The target was the transcriptional modulator of MazE/toxin MazF, or possibly one domain of it.

Target sequence: MLNSQNKARCFRIGEIYLMKFNGRAHEQQGWRPGLVFQNNTGNQYSPNIIALPLTSSLKKRSQPTHVFIPANDDTKLKKDSMVLCENPECISKDRIGSYITTLPDQYMSQVTIANLLATSSISFINPEELITTWEKSLVLNSVSF

Starting binder: SEDLDRMNAAELANAIRRRWRRVREAQDDPDLSGDEKMHRLRDLLTQFVAAGDAFKRRLRADA

In silico complex, binder last:
């Protein structure tokens, strides 16, 4: 029988891991929670993961590109946190540590919206192309968004 | 608010189009700025994503 250990390092969008984020001169380096925000093809085949950092500093909680995540039984976080959706980083899989939790869908929806705001990508969305893309995704069950 | 769960796929596509127009109108509104604009866009994008999610659910149910 296949056991879950053979899939322990299969990263999925929405998972939170301890990650070693890159530091700059004005930032401390170190291990911080990071949210996997990359499609499953990238998660499977790339040596790198697109990640969004979490912080327990709640100073700018009302900023629309930040998503508050409460520490509770649903999220399984130890501290109230914010996802900084304006700060995507490319993190090597070698710099990703232990699994922490998987973010519930309601928060993933908020993260998606905050990322759209942060990247200005809403300026380039064509709803007809988006509708067509979703229609095509019905045929290809392995396509992830 | 609209009851997305009662809509068929064609109606949901139209809901997506209507909700996207509202996002564009707010983005281009010269009278909105700063935090007010960002919060308005967040609310409208939330509604847009909800229509997209309902559309995807309907497509899977119809397949």
């Amino acid at each position: 029988m296949l056991n879950s250990q053979n899939k322990a390092r299969c990263f999925r969008i929405g998972e939170i891991y301890l990650m070693k984020f890159n530091g700059r001169a004005h930032e401390q380096q170190g291990w911080r929670p990071g949210l996997v925000f990359q499609n499953n093809t990238g998660n499977q085949y790339s040596p790198n993961i697109i990640a969004l950092p979490l912080t327990s500093s709640l100073k700018k909680r009302s900023q629309p590109t930040h998503v508050f995540i409460p520490a509770n039984d649903d999220t399984k976080l130890k501290k109230d946190s914010m996802v900084l959706c304006e700060n995507p980083e490319c993190i090597s899989k070698d710099r990703i540590g232990s699994y922490i939790t998987t973010l519930p869908d309601q928060y993933m929806s908020q993260v998606t919206i905050a990322n759209l705001l942060a990247t200005s990508s809403i300026s380039f969305i064509n709803p007809e192309e988006l509708i067509t893309t979703w229609e095509k995704s019905l045929v290809l069950n392995s396509v992830s968004f | 608010s609209e009851d997305l769960d009662r809509m068929n796929a064609a109606e949901l596509a139209n809901a997506i189009r209507r909700r996207w127009r509202r996002v564009r109108e707010a983005q281009d509104d010269p009278d909105l700025s700063g935090d007010e604009k960002m919060h308005r866009l967040r609310d409208l994008l939330t509604q847009f994503v909800a229509a997209g999610d309902a559309f995807k659910r309907r497509l899977r149910a119809d397949a």

All structures and binding outcomes here are a model's in silico predictions, not measurements.

## Candidate 1: R42M

R42M, in the binder's second helix, was predicted to be tolerated. The arginine had packed against target P64 and L117 and hydrogen-bonded to the P64 backbone. In a shifted pose, methionine met target Q110 and I113 instead, while binder L45 and V49 lost nonpolar contacts and W20 gained a backbone hydrogen bond. Gains and losses apparently cancelled, and the starting design remained the incumbent.

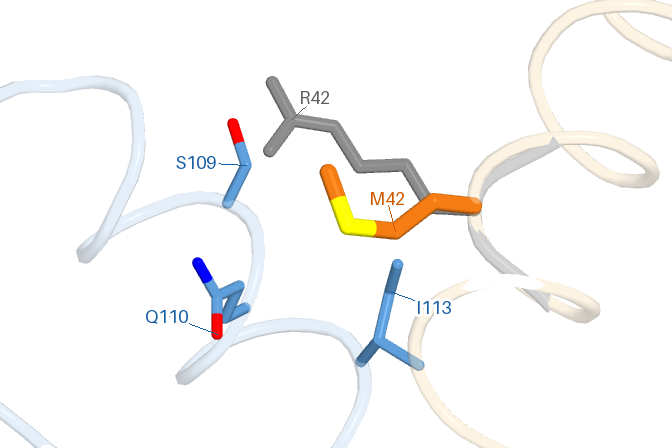
R42M near target S109, Q110 and I113, with the old binder laid onto the new pose (old side chain gray, new orange, target blue). The close-ups each come from a single predicted structure, whose polar contacts are dashed; only those that persist from model to model count as bonds in the text.

## Candidate 2: A13Q+K56L

Predicted affinity fell with A13Q+K56L. In the first helix, Q13 kept the alanine's contact with target I131 and added a hydrogen bond to E135. In the second, L56 lay against target W134, as the lysine had. These contacts did not explain the decline, and both swaps were dropped.

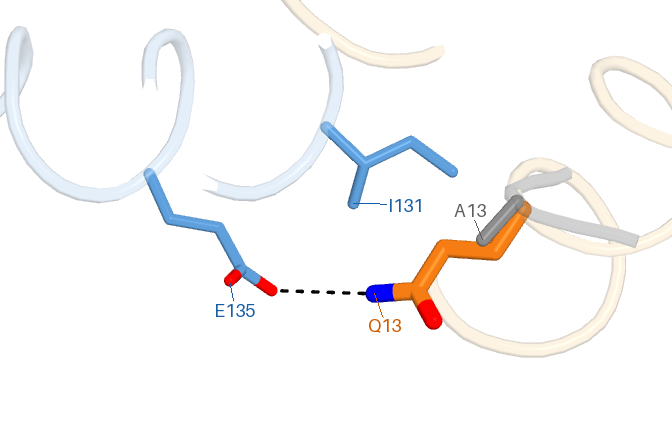
A13Q beside target I131 and E135.

## Candidate 3: L45G+F55Q

L45G+F55Q was predicted to destabilize the complex. Binder L45 had covered target I113, L117 and I122, whereas glycine only grazed I113. Binder F55 had rested on target I131, W134 and E135, which glutamine scarcely reached. Thinning two largely hydrophobic patches was the likely cost, though their shares could not be separated. The incumbent stayed.

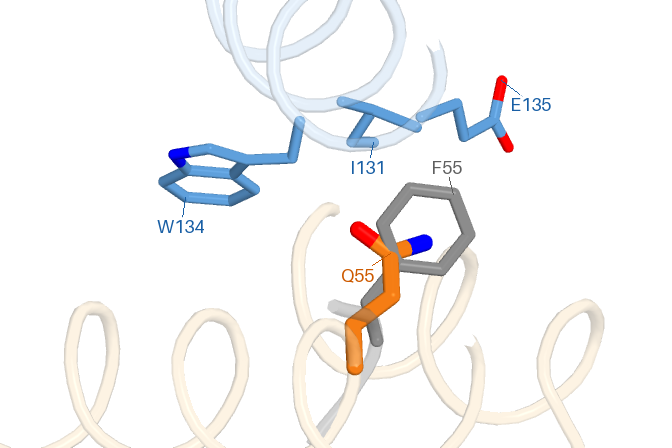
F55Q with target I131, W134 and E135.

## Candidate 4: I16L+F55P

I16L+F55P left predicted affinity essentially unchanged. Binder L16 kept target I131 and reached W134, while P55 traded I131 and E135 for L138 and stayed on W134. Binder A9, L12 and A13 picked up contacts as K56 and L59 each lost one. Proline usually strains a helix, but the added first-helix packing may have compensated. Neither swap was kept.

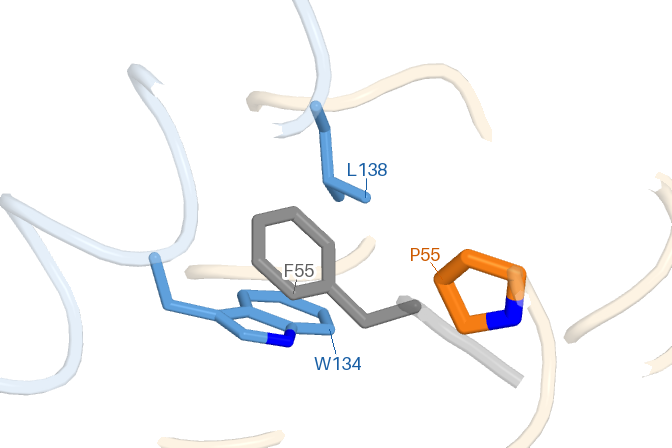
F55P near target W134 and L138, with the old binder laid onto the new pose.

## Candidate 5: Q27E+M38E

Q27E+M38E was predicted to be advantageous. Binder E27, in the first helix, retained a hydrogen bond to target S123 but left I122. Binder E38, in the second, stayed on target P64 but left L117. Reduced packing did not account for a gain, and neither glutamate could be credited alone. This candidate became the incumbent.

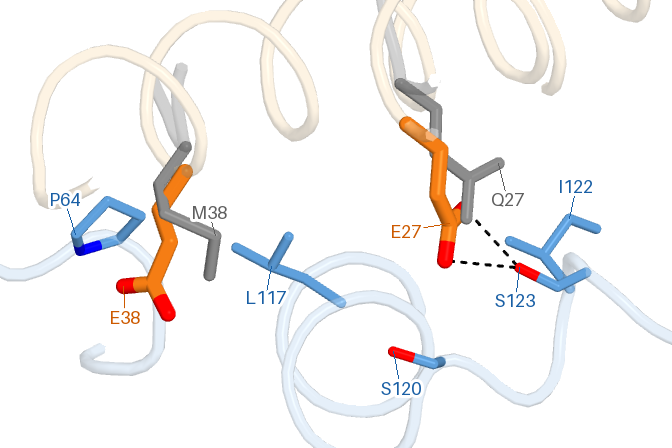
Q27E and M38E among target P64, L117, S120, I122 and S123.

## Candidate 6: R24H

With R24H, predicted affinity rose. In the incumbent's first helix, R24 had hydrogen-bonded to target S123, whereas histidine made no lasting contact with the target. That bond was evidently dispensable, though the contacts offered no reason for the improvement. H24 was carried forward.

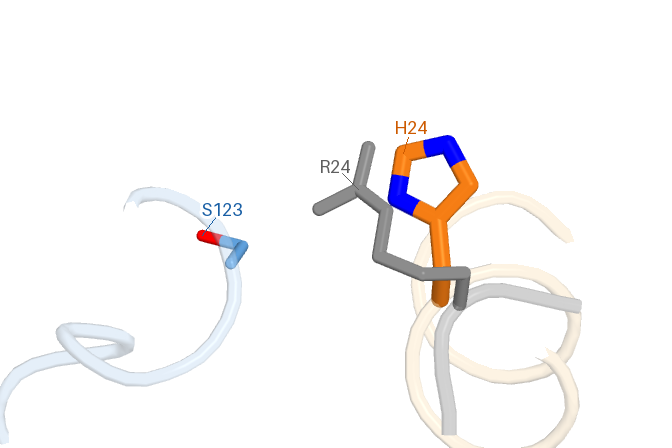
R24H near target S123.

## Candidate 7: R42E

R42E was predicted to be damaging. Binder R42 had been donating hydrogen bonds to the backbone of target P64 and H66. Glutamate still touched P64 but could not donate to backbone carbonyls. Methionine lacked that ability too, so the likely problem was losing the bonds without gaining nonpolar contacts in return. The incumbent kept its arginine.

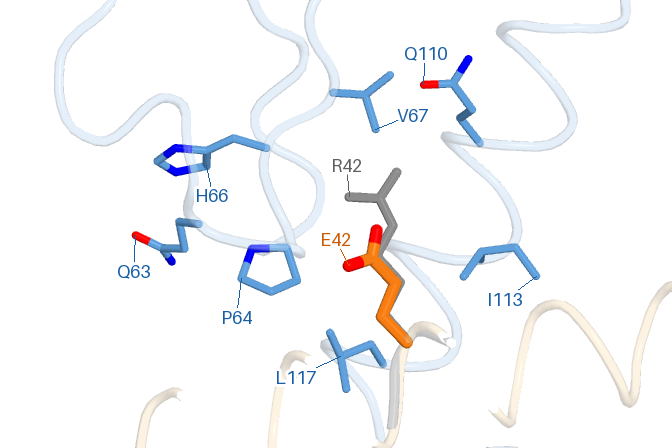
R42E amid target Q63, P64, H66, V67, Q110, I113 and L117.

## Candidate 8: W20L+F55S

Predicted affinity fell sharply with W20L+F55S. Binder L20 packed against target I122, I125 and P127 but lacked the tryptophan's hydrogen bonds to the I122 and I125 backbone. Binder S55 lost the phenylalanine's whole patch. The pose moved, taking binder A13 and I16 off target I131, and R17 formed a salt bridge with target E135. Weakening two aromatic anchors together probably unseated the helices, and the pair was discarded.

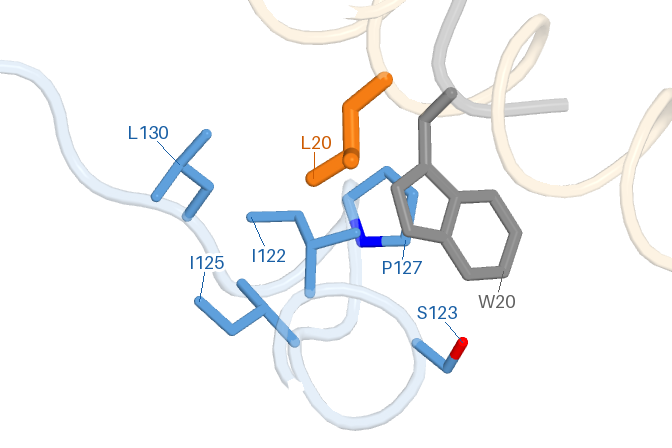
W20L with target I122, S123, I125, P127 and L130.

## Candidate 9: R17W

R17W was predicted to destabilize the complex severely. In the binder's first helix, R17 had formed a salt bridge with target E128 while lying against I131. Tryptophan touched P127 and E128 but gave up both the charge pair and I131. The site appeared to favor a long, positive side chain over aromatic bulk, and R17 stayed.

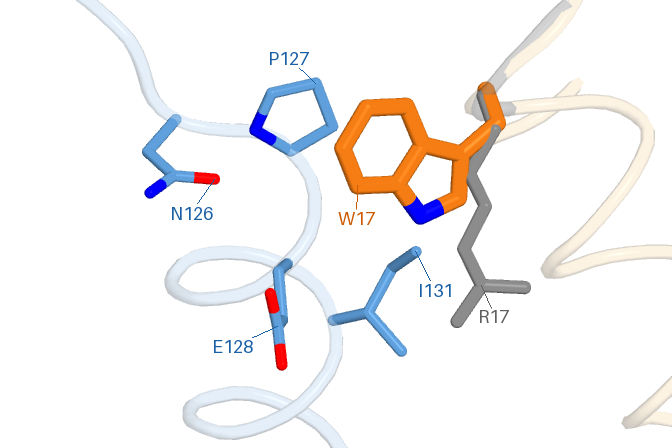
R17W beside target N126, P127, E128 and I131.

## Candidate 10: W20Y+D35Q

W20Y+D35Q was predicted to stabilize the complex. Binder Y20 preserved the packing on target I122 and P127 and the hydrogen bond to the I125 backbone, though not the bond to I122. In the second helix, Q35 reached target P64, where aspartate had made no consistent contact, and binder E38 gained L117. The extra packing may have helped, but neither swap was tested alone. Both entered the incumbent.

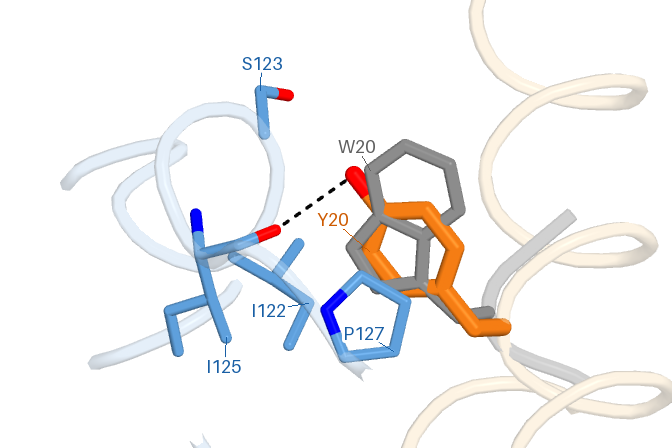
W20Y with target I122, S123, I125 and P127.

## Candidate 11: E38W+R42E

E38W+R42E lowered predicted affinity. Binder W38 spread over target Q63, P64 and T65 but left L117, and E42 again lacked the arginine's backbone hydrogen bonds. Target I113 exchanged binder T46 for L45. Since R42E alone had already been unfavorable, it could have explained the decline, leaving the tryptophan's effect uncertain. Neither was retained.

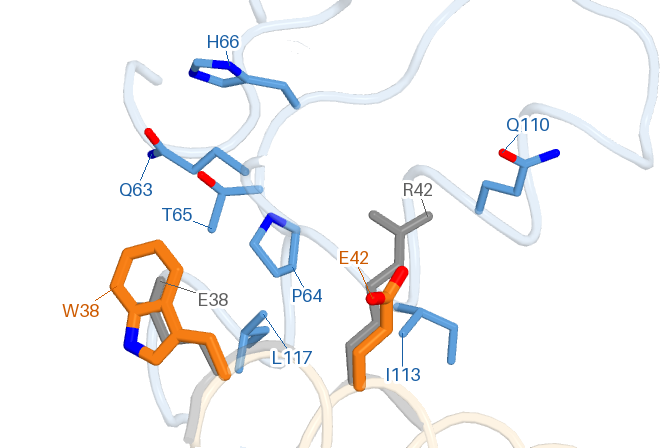
E38W and R42E among target Q63, P64, T65, H66, Q110, I113 and L117.

## Candidate 12: F48M+R60K

F48M+R60K was predicted to be highly damaging. In the second helix, binder F48 had spanned target I122 and L130, but methionine reached only I122. Binder Y20 also lost I122, while gaining a hydrogen bond to the target's S123 backbone. K60 brushed target L138, where arginine had held no stable contact. Looser packing around I122 and L130 seemed the likelier cause, although F48M was not isolated. The incumbent stood.

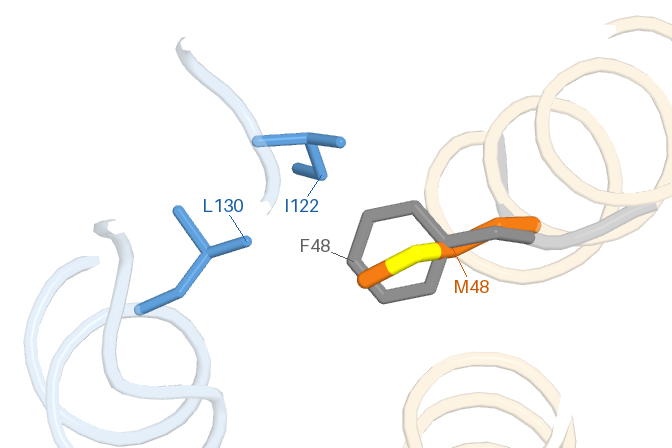
F48M beside target I122 and L130.

## Candidate 13: R42F

Predicted affinity held about level with R42F. Phenylalanine gave up the arginine's backbone hydrogen bonds but packed against target P64, I113, A114 and L117, while binder T46 lost I113. As with methionine, nonpolar contact appeared to make up for the missing bonds. Without a predicted gain, the swap was not adopted.

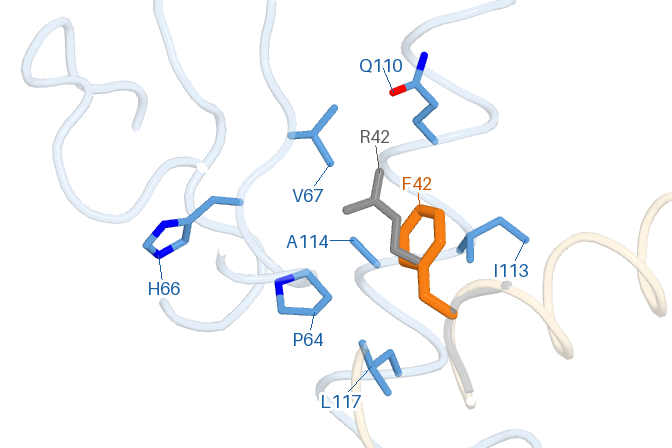
R42F amid target P64, H66, V67, Q110, I113, A114 and L117.

## Candidate 14: R17H+F55E

R17H+F55E brought a steep fall in predicted affinity. Binder H17, like the earlier tryptophan, touched target P127 and E128 without the salt bridge or the I131 contact. Binder E55 held only target W134 and placed its negative charge near E135. Binder A13, I16 and F48 also lost packing. The missing charge pair and the added repulsion could both have contributed, and the incumbent was unchanged.

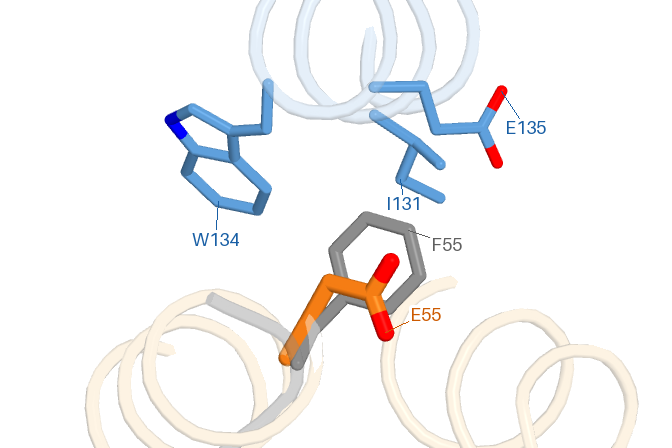
F55E near target I131, W134 and E135.

## Candidate 15: K56G

K56G was predicted to weaken binding greatly. Binder K56 had lain against target W134, which glycine hardly touched. Binder I16 also lost W134, and L45 lost target L116. Glycine removed packing and may have loosened the helix, but the earlier decline with A13Q+K56L hinted that lysine offered more than nonpolar bulk. K56 was retained.

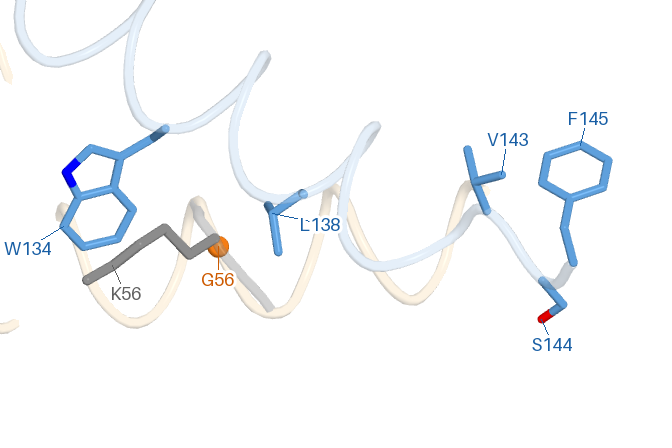
K56G with target W134, L138, V143, S144 and F145.

## Candidate 16: G52N+K56I

G52N+K56I was predicted to be strongly destabilizing. Binder G52, in the second helix, had only skimmed target W134, and asparagine hydrogen-bonded to it. I56 maintained the lysine's contact with W134, but binder I16 lost its own. Crowding at position 52 or loss of the lysine might have been responsible, but the contacts did not settle it. Both swaps were left out.

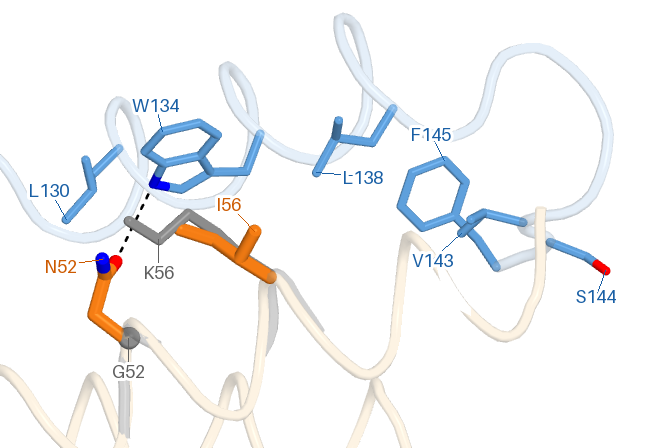
G52N and K56I near target L130, W134, L138, V143, S144 and F145.

## The final design and the target's preferences

The best design was candidate 10, which carried W20Y+R24H+Q27E+D35Q+M38E. Its predicted binding was far better than the start's, and its interface was modelled with confidence.

Final binder: SEDLDRMNAAELANAIRRRYRRVHEAEDDPDLSGQEKEHRLRDLLTQFVAAGDAFKRRLRADA

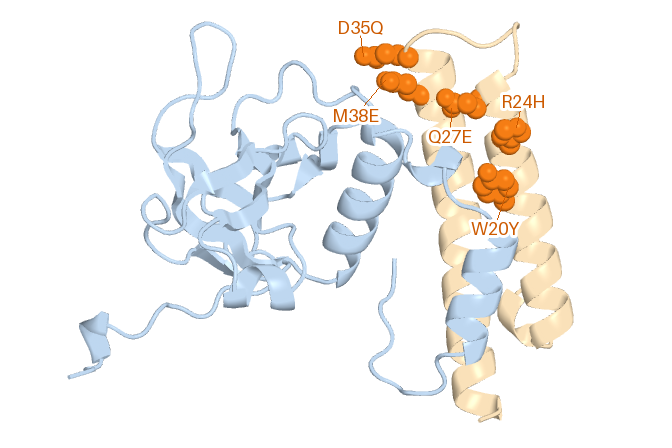
The final complex, with the target pale blue, the binder pale orange and side chains that differ from the start as orange spheres.

The predictions favored broad nonpolar coverage of the target's helices. Binder L41, L45, T46, F48 and V49 together covered target I113, L116, L117, I122 and L130, while A13, I16, F55, K56 and L59 covered the patch around target I131 and W134. Leucine at 45 and phenylalanine at 48 and 55 were the safest choices, although all were tested only in pairs. Every candidate with a polar residue at 55 lost predicted affinity, whereas proline was tolerated alongside I16L.

Around that core, the predictions favored arginine at binder position 17 to pair with target E128, lysine at 56 against W134, and an aromatic hydrogen-bond donor at 20 to reach the I125 backbone. Position 42 accepted either arginine, bonding to the P64 and H66 backbone, or a sizeable hydrophobic residue. The predicted gains came from H24 and the pairs E27 with E38 and Y20 with Q35, the first two for reasons the contacts left open. The clearest things to avoid were tryptophan at 17, glutamate at 42 and glycine at 56, each predicted to be damaging on its own.